The target was a TfoX/Sxy family protein from an unclassified Mesorhizobium, possibly a single domain of it.

Target sequence: MVERLRAALGQRAFTEQKMFGGTCFMLNGNMLIGTSKRGLLVRVGKAAHETAAARPHARPMEMGGRAMEGYVHVAPEGTATEADLDSWLDLALAFVETLPPKSKPAKVAKKRM

Starting minibinder sequence: PSVEERIREYLRMAEEDEEKRDEYGTIALKLLKKEPLSLEEKERIIAEALEGSEEGPMMSGWLAFELQ

Predicted complex (target, then binder):
């Protein structure tokens, strides 16, 4: 999956971050897609959430018994083909590219002083 | 300090230290999974610990994914 996402992202300015046994792909400091043994966590945004969650092999992410707005879990079967993966990636890009770029991460070392 | 307070502290450390984020977040997640709390209560602890942080939304999304 990681290699497939790298190939599909091409020359875009993305970064990768390890997250609890998986890889999180970031676009301009904003989460785009995460991948692990559980499948994909796809950031589609509030407007696309309901439609995206209704797609085959997809479901809404829930937190505190409420839908986590703008995030969809995609089971591995939902990305079996390159066309399926590209469809999910395009949906995520359509939202995440509208977000303002994040600044550098907050500095950590000052808080302990 | 309560186990909940320790969980919040590991979550904040994971947010603040990108190099150790995976390590601290993994500890926090293991503690969360072990606690005899409802899923809703665990998710409230995450939201409180990461509220207003720059990396908080990304981390919260991933933690919710792992708790399901």
């Amino acid at each position: 999956m990681v290699e497939r996402l790298r190939a599909a992202l091409g020359q875009r300015a993305f970064t990768e971050q390890k997250m609890f046994g998986g890889t999180c792909f970031m676009l301009n400091g904003n989460m785009l897609i995460g991948t692990s043994k559980r499948g994909l966590l796809v950031r589609v945004g509030k407007a696309a959430h309901e439609t995206a969650a209704a797609r085959p092999h997809a479901r809404p992410m829930e937190m505190g018994g409420r839908a986590m707005e703008g995030y969809v879990h995609v089971a591995p079967e939902g990305t079996a083909t390159e066309a399926d993966l590209d469809s999910w990636l395009d949906l995520a890009l359509a939202f995440v590219e509208t977000l303002p770029p994040k600044s550098k991460p907050a500095k950590v070392a000052k808080k302990r002083m | 300090p309560s186990v909940e307070e320790r969980i919040r502290e590991y979550l904040r450390m994971a947010e603040e230290d990108e190099e150790k984020r995976d390590e601290y977040g993994t500890i926090a997640l293991k503690l969360l999974k072990k606690e005899p709390l409802s899923l809703e209560e665990k998710e409230r602890i995450i939201a409180e610990a990461l509220e207003g942080s720059e990396e908080g939304p990304m981390m919260s999304g991933w933690l919710a994914f792992e708790l399901q």

All structures and binding outcomes described here came from a model, and none was measured.

Round 1 introduced E16K/F65H into the binder. E16 had formed a salt bridge with target K111, and F65, in helix 4, had rested against target R38, G39, L40 and H73. The variant greatly underperformed the starting design in silico and could not be placed reliably. Reversing the charge or making position 65 more polar could each have contributed.

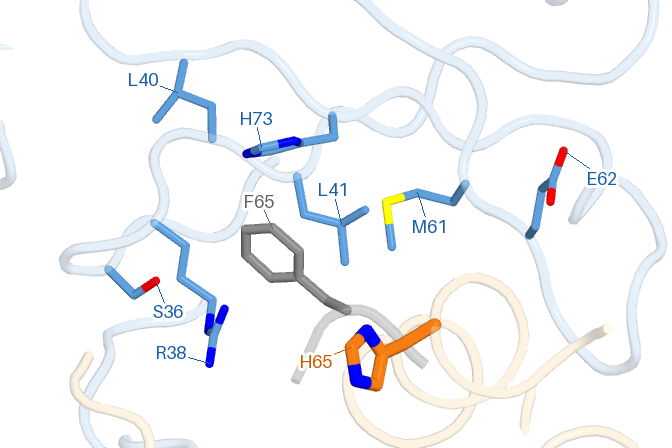
F65H overlaid on the earlier pose near target R38, L40 and H73, with the old side chain gray, the new one orange and target residues blue. Each close-up shows one of several predicted models, with close polar atoms joined by dashes; the text follows the consensus of the predictions, so the two can differ.

Round 2 tested R21Y in helix 2, where the arginine had hydrogen-bonded to target Q17 and lain against M19. The variant was predicted to bind more weakly than the starting design. Its pose was uncertain, but a rigid ring probably could not reproduce arginine's flexible reach to Q17.

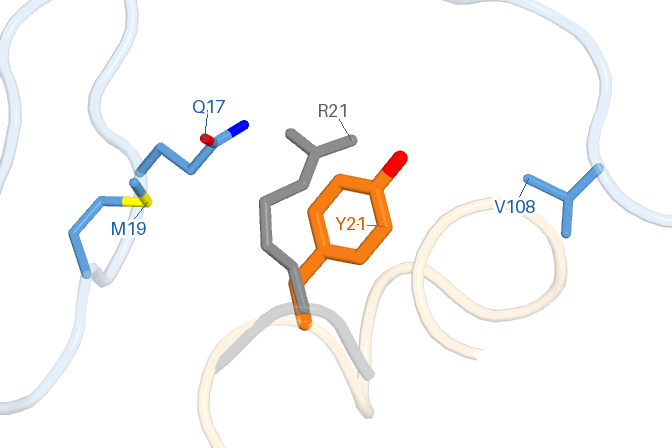
R21Y overlaid on the earlier pose, with target Q17 and M19.

In round 3, E9W/E43K altered one residue with no lasting target contact and another, in helix 3, that met target M63 and hydrogen-bonded to the G64 backbone. Predicted binding was essentially unchanged, so the starting design remained the running best. W9 stayed off the interface, K43 kept only the M63 contact, and binder E55 gained a salt bridge to target K102. The bond to G64 appeared dispensable in this setting.

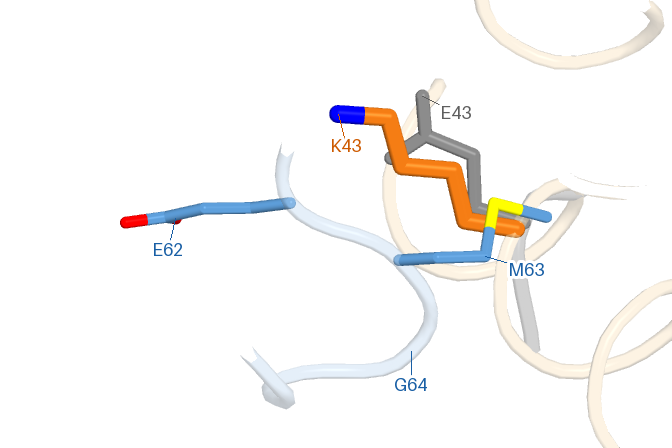
E43K beside target M63 and G64, with the old binder overlaid on the new pose.

Round 4 made the loop replacement E18R, removing a glutamate that had hydrogen-bonded to target Q17. By the model, binding was about as likely as before. R18 leaned against Q17 instead, suggesting that this position did not need a negative charge.

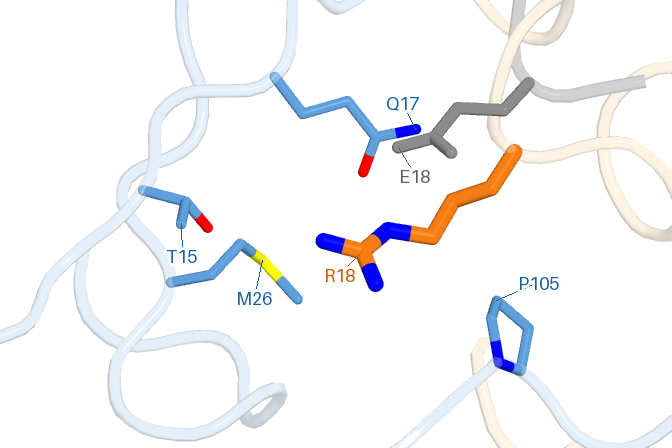
E18R with target T15, Q17 and M26.

Round 5 combined D17L/E43F/G61W. D17 had made no consistent contact, E43 had engaged target M63 and G64, and G61, in helix 4, had grazed target L41 and M68. This combination underperformed in silico and gave no dependable pose. Tryptophan may have crowded the space left by glycine, although its effect was not isolated.

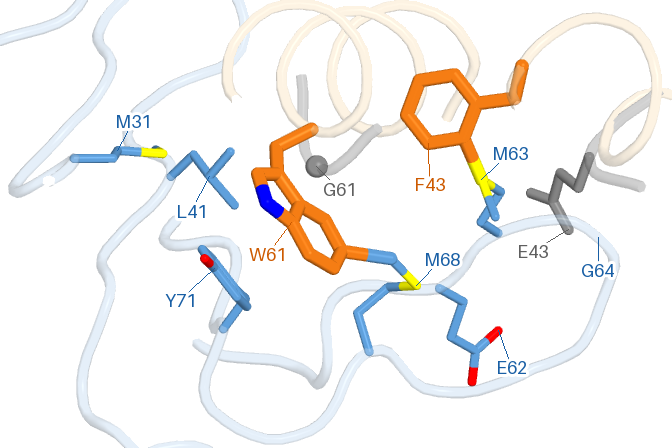
G61W and E43F with target L41, M63, G64 and M68.

For round 6 the replacements were E18P/A47H/E54R. E18 had bonded to target Q17, while A47 had brushed target M63 and E54 had brushed target K102 and A106. The variant performed on a par with the running best in silico. P18 only skimmed Q17 and H47 held no contact, but R54 hydrogen-bonded to the target S103 backbone and binder E55 paired with target K102. These small gains and losses may have cancelled.

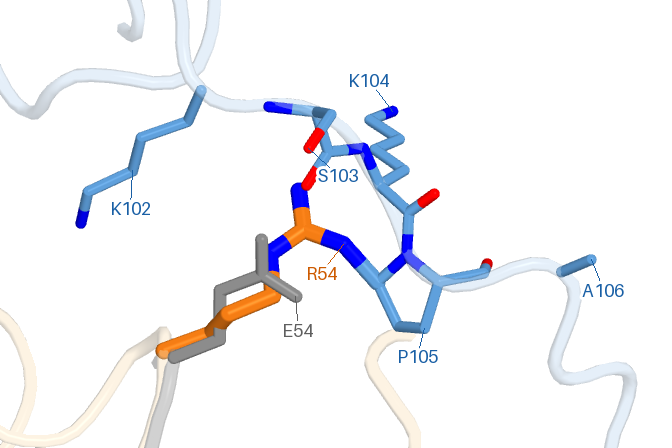
E54R with target K102, S103 and A106.

Round 7 tried T26R/F65K. T26, in helix 2, had lightly touched target F20, and F65 had covered the patch around target R38 and H73. The model judged the variant less likely to bind and settled on no clear pose. A lysine near R38 may have been repelled, though an arginine beside F20 could also have been costly.

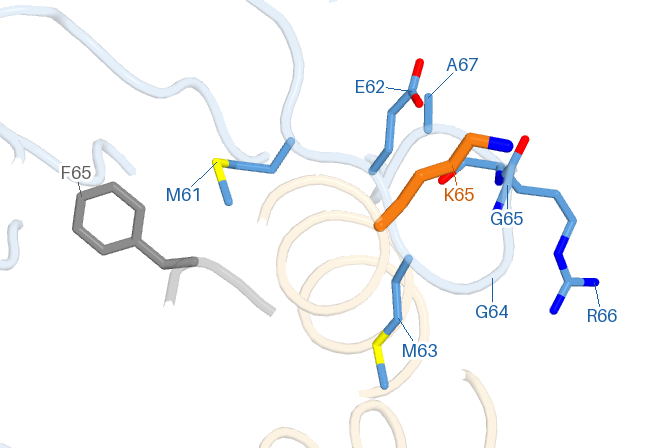
F65K overlaid on the earlier pose, with target M61, E62 and M63.

In round 8, E55D shortened a helix 4 residue that had no persistent partner on the target. Predicted affinity stayed about level. D55 formed salt bridges with target K102 and K104, while binder R21 and E54 settled against target Q17 and K102, respectively. Such charge pairs may have added little because water competes for them.

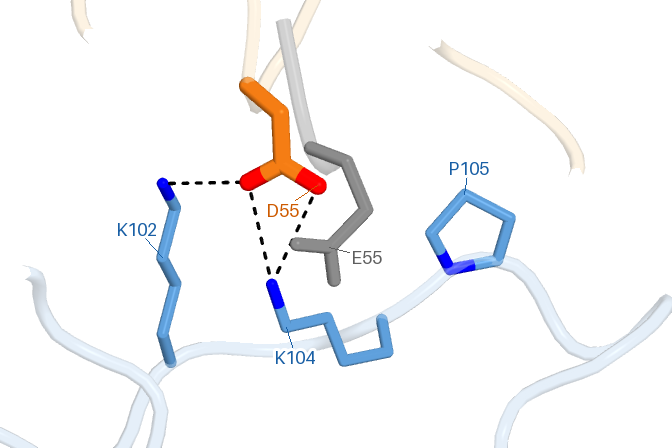
E55D with target K102 and K104.

Round 9 introduced T26I/E55Q/Q68R. T26 and Q68 had made glancing contact with target F20 and R59, respectively, and E55 had no regular partner. The variant was neither more nor less likely to bind, by the model. In a shifted pose, I26 lay against F20, Q55 grazed target M19, and binder D22 gained contacts with target M19 and G21. R68 bonded through its backbone to target R38 but sat near the like-charged R59, which may have offset the gains.

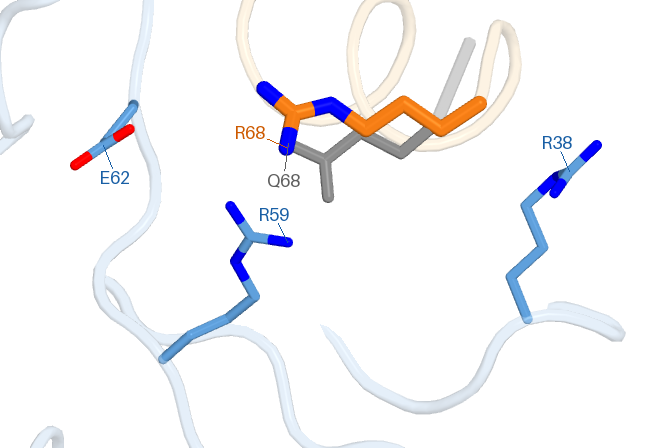
Q68R near target R38 and R59, with the old binder overlaid on the new pose.

Round 10 paired E43I/S60M. E43 had contacted target M63 and G64, and S60, in helix 4, had just reached target M63 and M68. Weaker binding was predicted, and the binder's placement was unresolved. Because lysine had been tolerated at 43, the lost hydrogen bond alone was an unlikely cause. Isoleucine's branched shape or extra bulk at 60 may have mattered more.

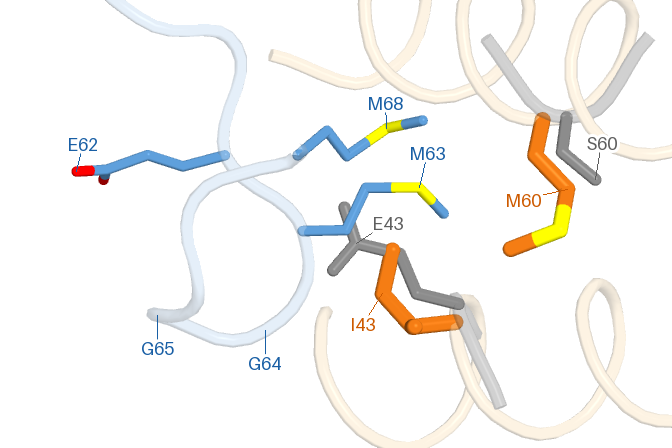
E43I and S60M with target M63, G64 and M68.

Round 11 tested E40D at a helix 3 position that had no stable target contact. The variant roughly matched the running best in silico. D40 likewise stayed clear of the target, as might be expected of a conservative replacement outside the interface.

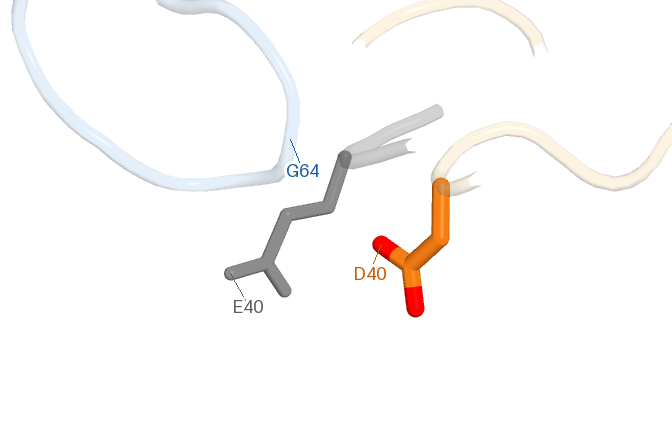
E40D with target G64.

In round 12, F65L replaced the ring that had lain against target R38, G39, L40 and H73. The variant was predicted to bind more tightly and became the running best. L65 kept R38 and H73 and reached target L41 in place of G39 and L40. A smaller, more flexible side chain that was still nonpolar probably fitted this patch better.

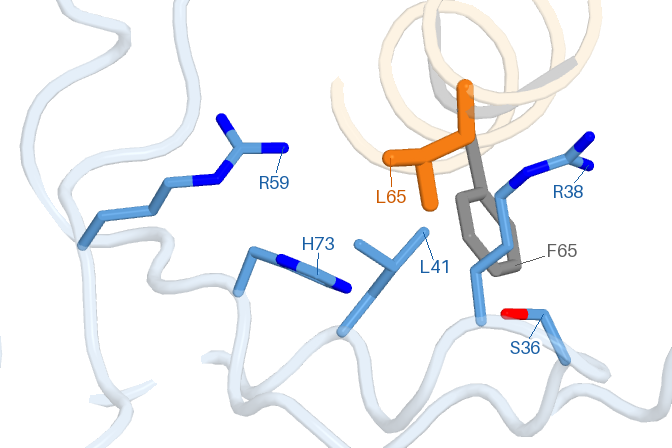
F65L with target R38, L41 and H73, with the old binder overlaid on the new pose.

Round 13 added E19D/E54R/M58Q to the F65L design. The loop residues E19 and E54 had formed salt bridges with target K107 and K102, respectively, and M58, in helix 4, had nestled against target M31, L41 and Y71. The variant underperformed the running best in silico, with no trustworthy pose. E54R had been tolerated in round 6, so the polar glutamine in a hydrophobic site or the shorter residue at 19 seemed likelier causes.

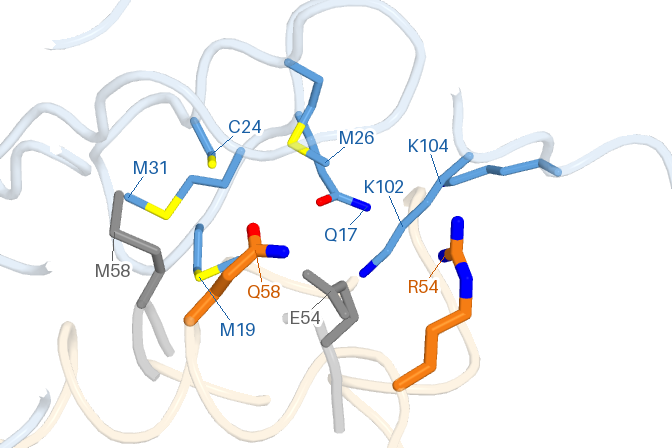
M58Q and E54R with target M19, M31 and K102.

Round 14 applied W62M/E66P in helix 4. W62 had hydrogen-bonded to the target M19 backbone and spread across M19, F20, G22, T23, C24, G34, T35 and L41, whereas E66 had only skirted target K37 and R38. By the model, this variant was more likely to bind, and it was carried forward. M62 retained M19, F20, G22 and G34, and P66 brushed F20 and R38. Binder L65 traded its packing against target R38 for M61, and binder E18 lost its side-chain hold on target Q17. Methionine may have let the helix seat more comfortably, but neither replacement was tested alone.

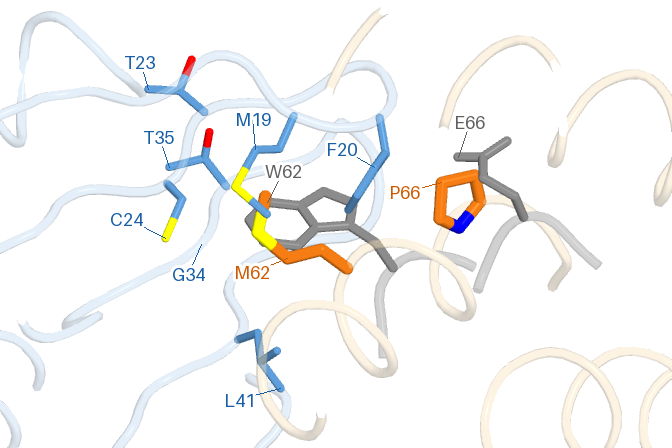
W62M and E66P with target M19, F20 and G34.

Round 15 examined E54Y/L63W/L65V. E54 had paired with target K102, L63 had rested on target F20, and L65 had met target M61 and H73 while bonding through its backbone to R38. Predicted binding was much weaker, and no credible pose emerged. The lost salt bridge, added bulk against F20, and valine's shorter reach and poorer helix propensity were all plausible contributors.

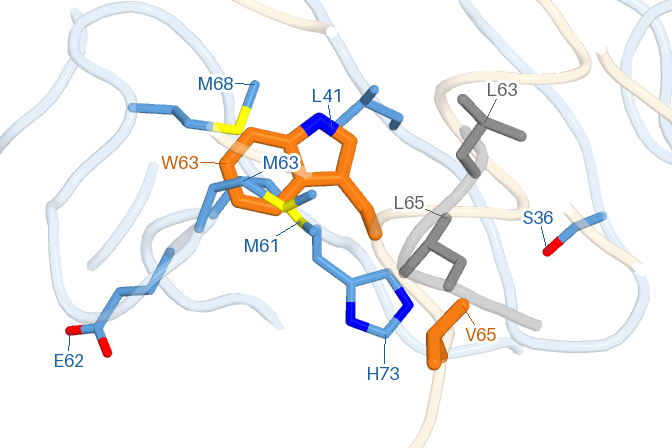
L63W and L65V overlaid on the earlier pose, with target M61, M63 and H73.

Round 16 introduced E18N/T26N/P66E. The E18 backbone had bonded to target Q17, T26 had grazed target F20, and P66 had grazed F20 and R38. The variant outperformed the running best in silico by a wide margin and replaced it. N18 lightly touched Q17, N26 lightly touched F20 and G21, and the restored E66 lay against F20. Binder E40 and Q68 gained contacts with target G64 and R38, respectively, while binder D22 left target M19. Removing proline may have steadied the end of helix 4, though the gain could not be assigned to one replacement.

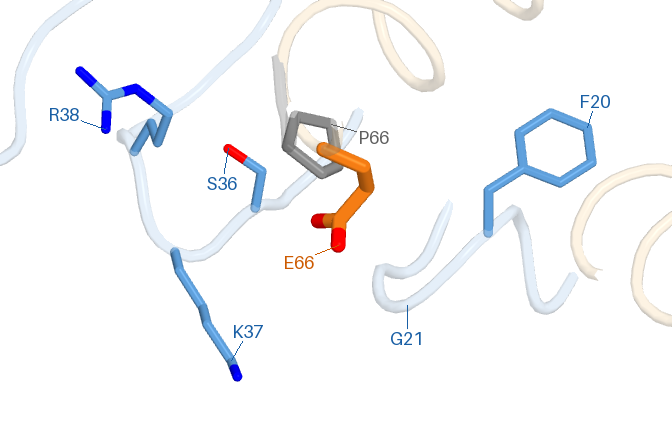
P66E with target F20, G21 and R38.

Round 17 tested E19N, at a loop position that had no sustained target contact in the running best. The variant was far less likely to bind, by the model. N19 also held no contact, so the interface did not explain the drop.

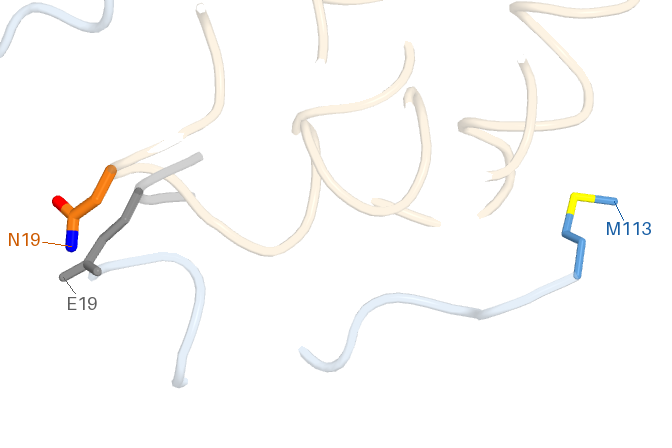
E19N with target M113.

The best design overall came from round 16 and carried E18N/T26N/W62M/F65L relative to the start. It greatly outperformed the starting design in silico, and its interface was predicted with confidence.

Final sequence: PSVEERIREYLRMAEEDNEKRDEYGNIALKLLKKEPLSLEEKERIIAEALEGSEEGPMMSGMLALELQ

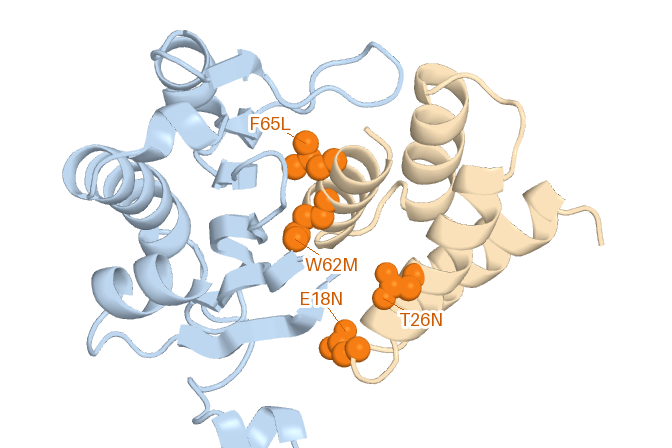
The final complex, with the target pale blue, the binder pale orange and side chains that differ from the start as orange spheres.

For this target, the predictions favored a helix 4 face of medium-sized, flexible, nonpolar side chains. Binder M58 sat against target M31, I33, L41 and Y71, M62 against target M19, G22 and G34, and L65 against target S36, M61 and H73. Of these, only the leucine's benefit was isolated. Binder L29, M59, L63 and E66 surrounded target F20, while E43, I46, S60 and A64 enclosed target M63. At the rim, the favored design kept arginine at 21 for target Q17 and glutamate at 54 for target K102, although additional charge pairs had brought no predicted gain.

The predictions argued against tyrosine at 21 and against asparagine in place of E19, the latter for reasons the contacts did not reveal. More tentatively, since these replacements came only in combinations, they disfavored a polar residue at 58, extra bulk at 60, 61 or 63, phenylalanine or isoleucine at 43, and histidine, lysine or valine at 65.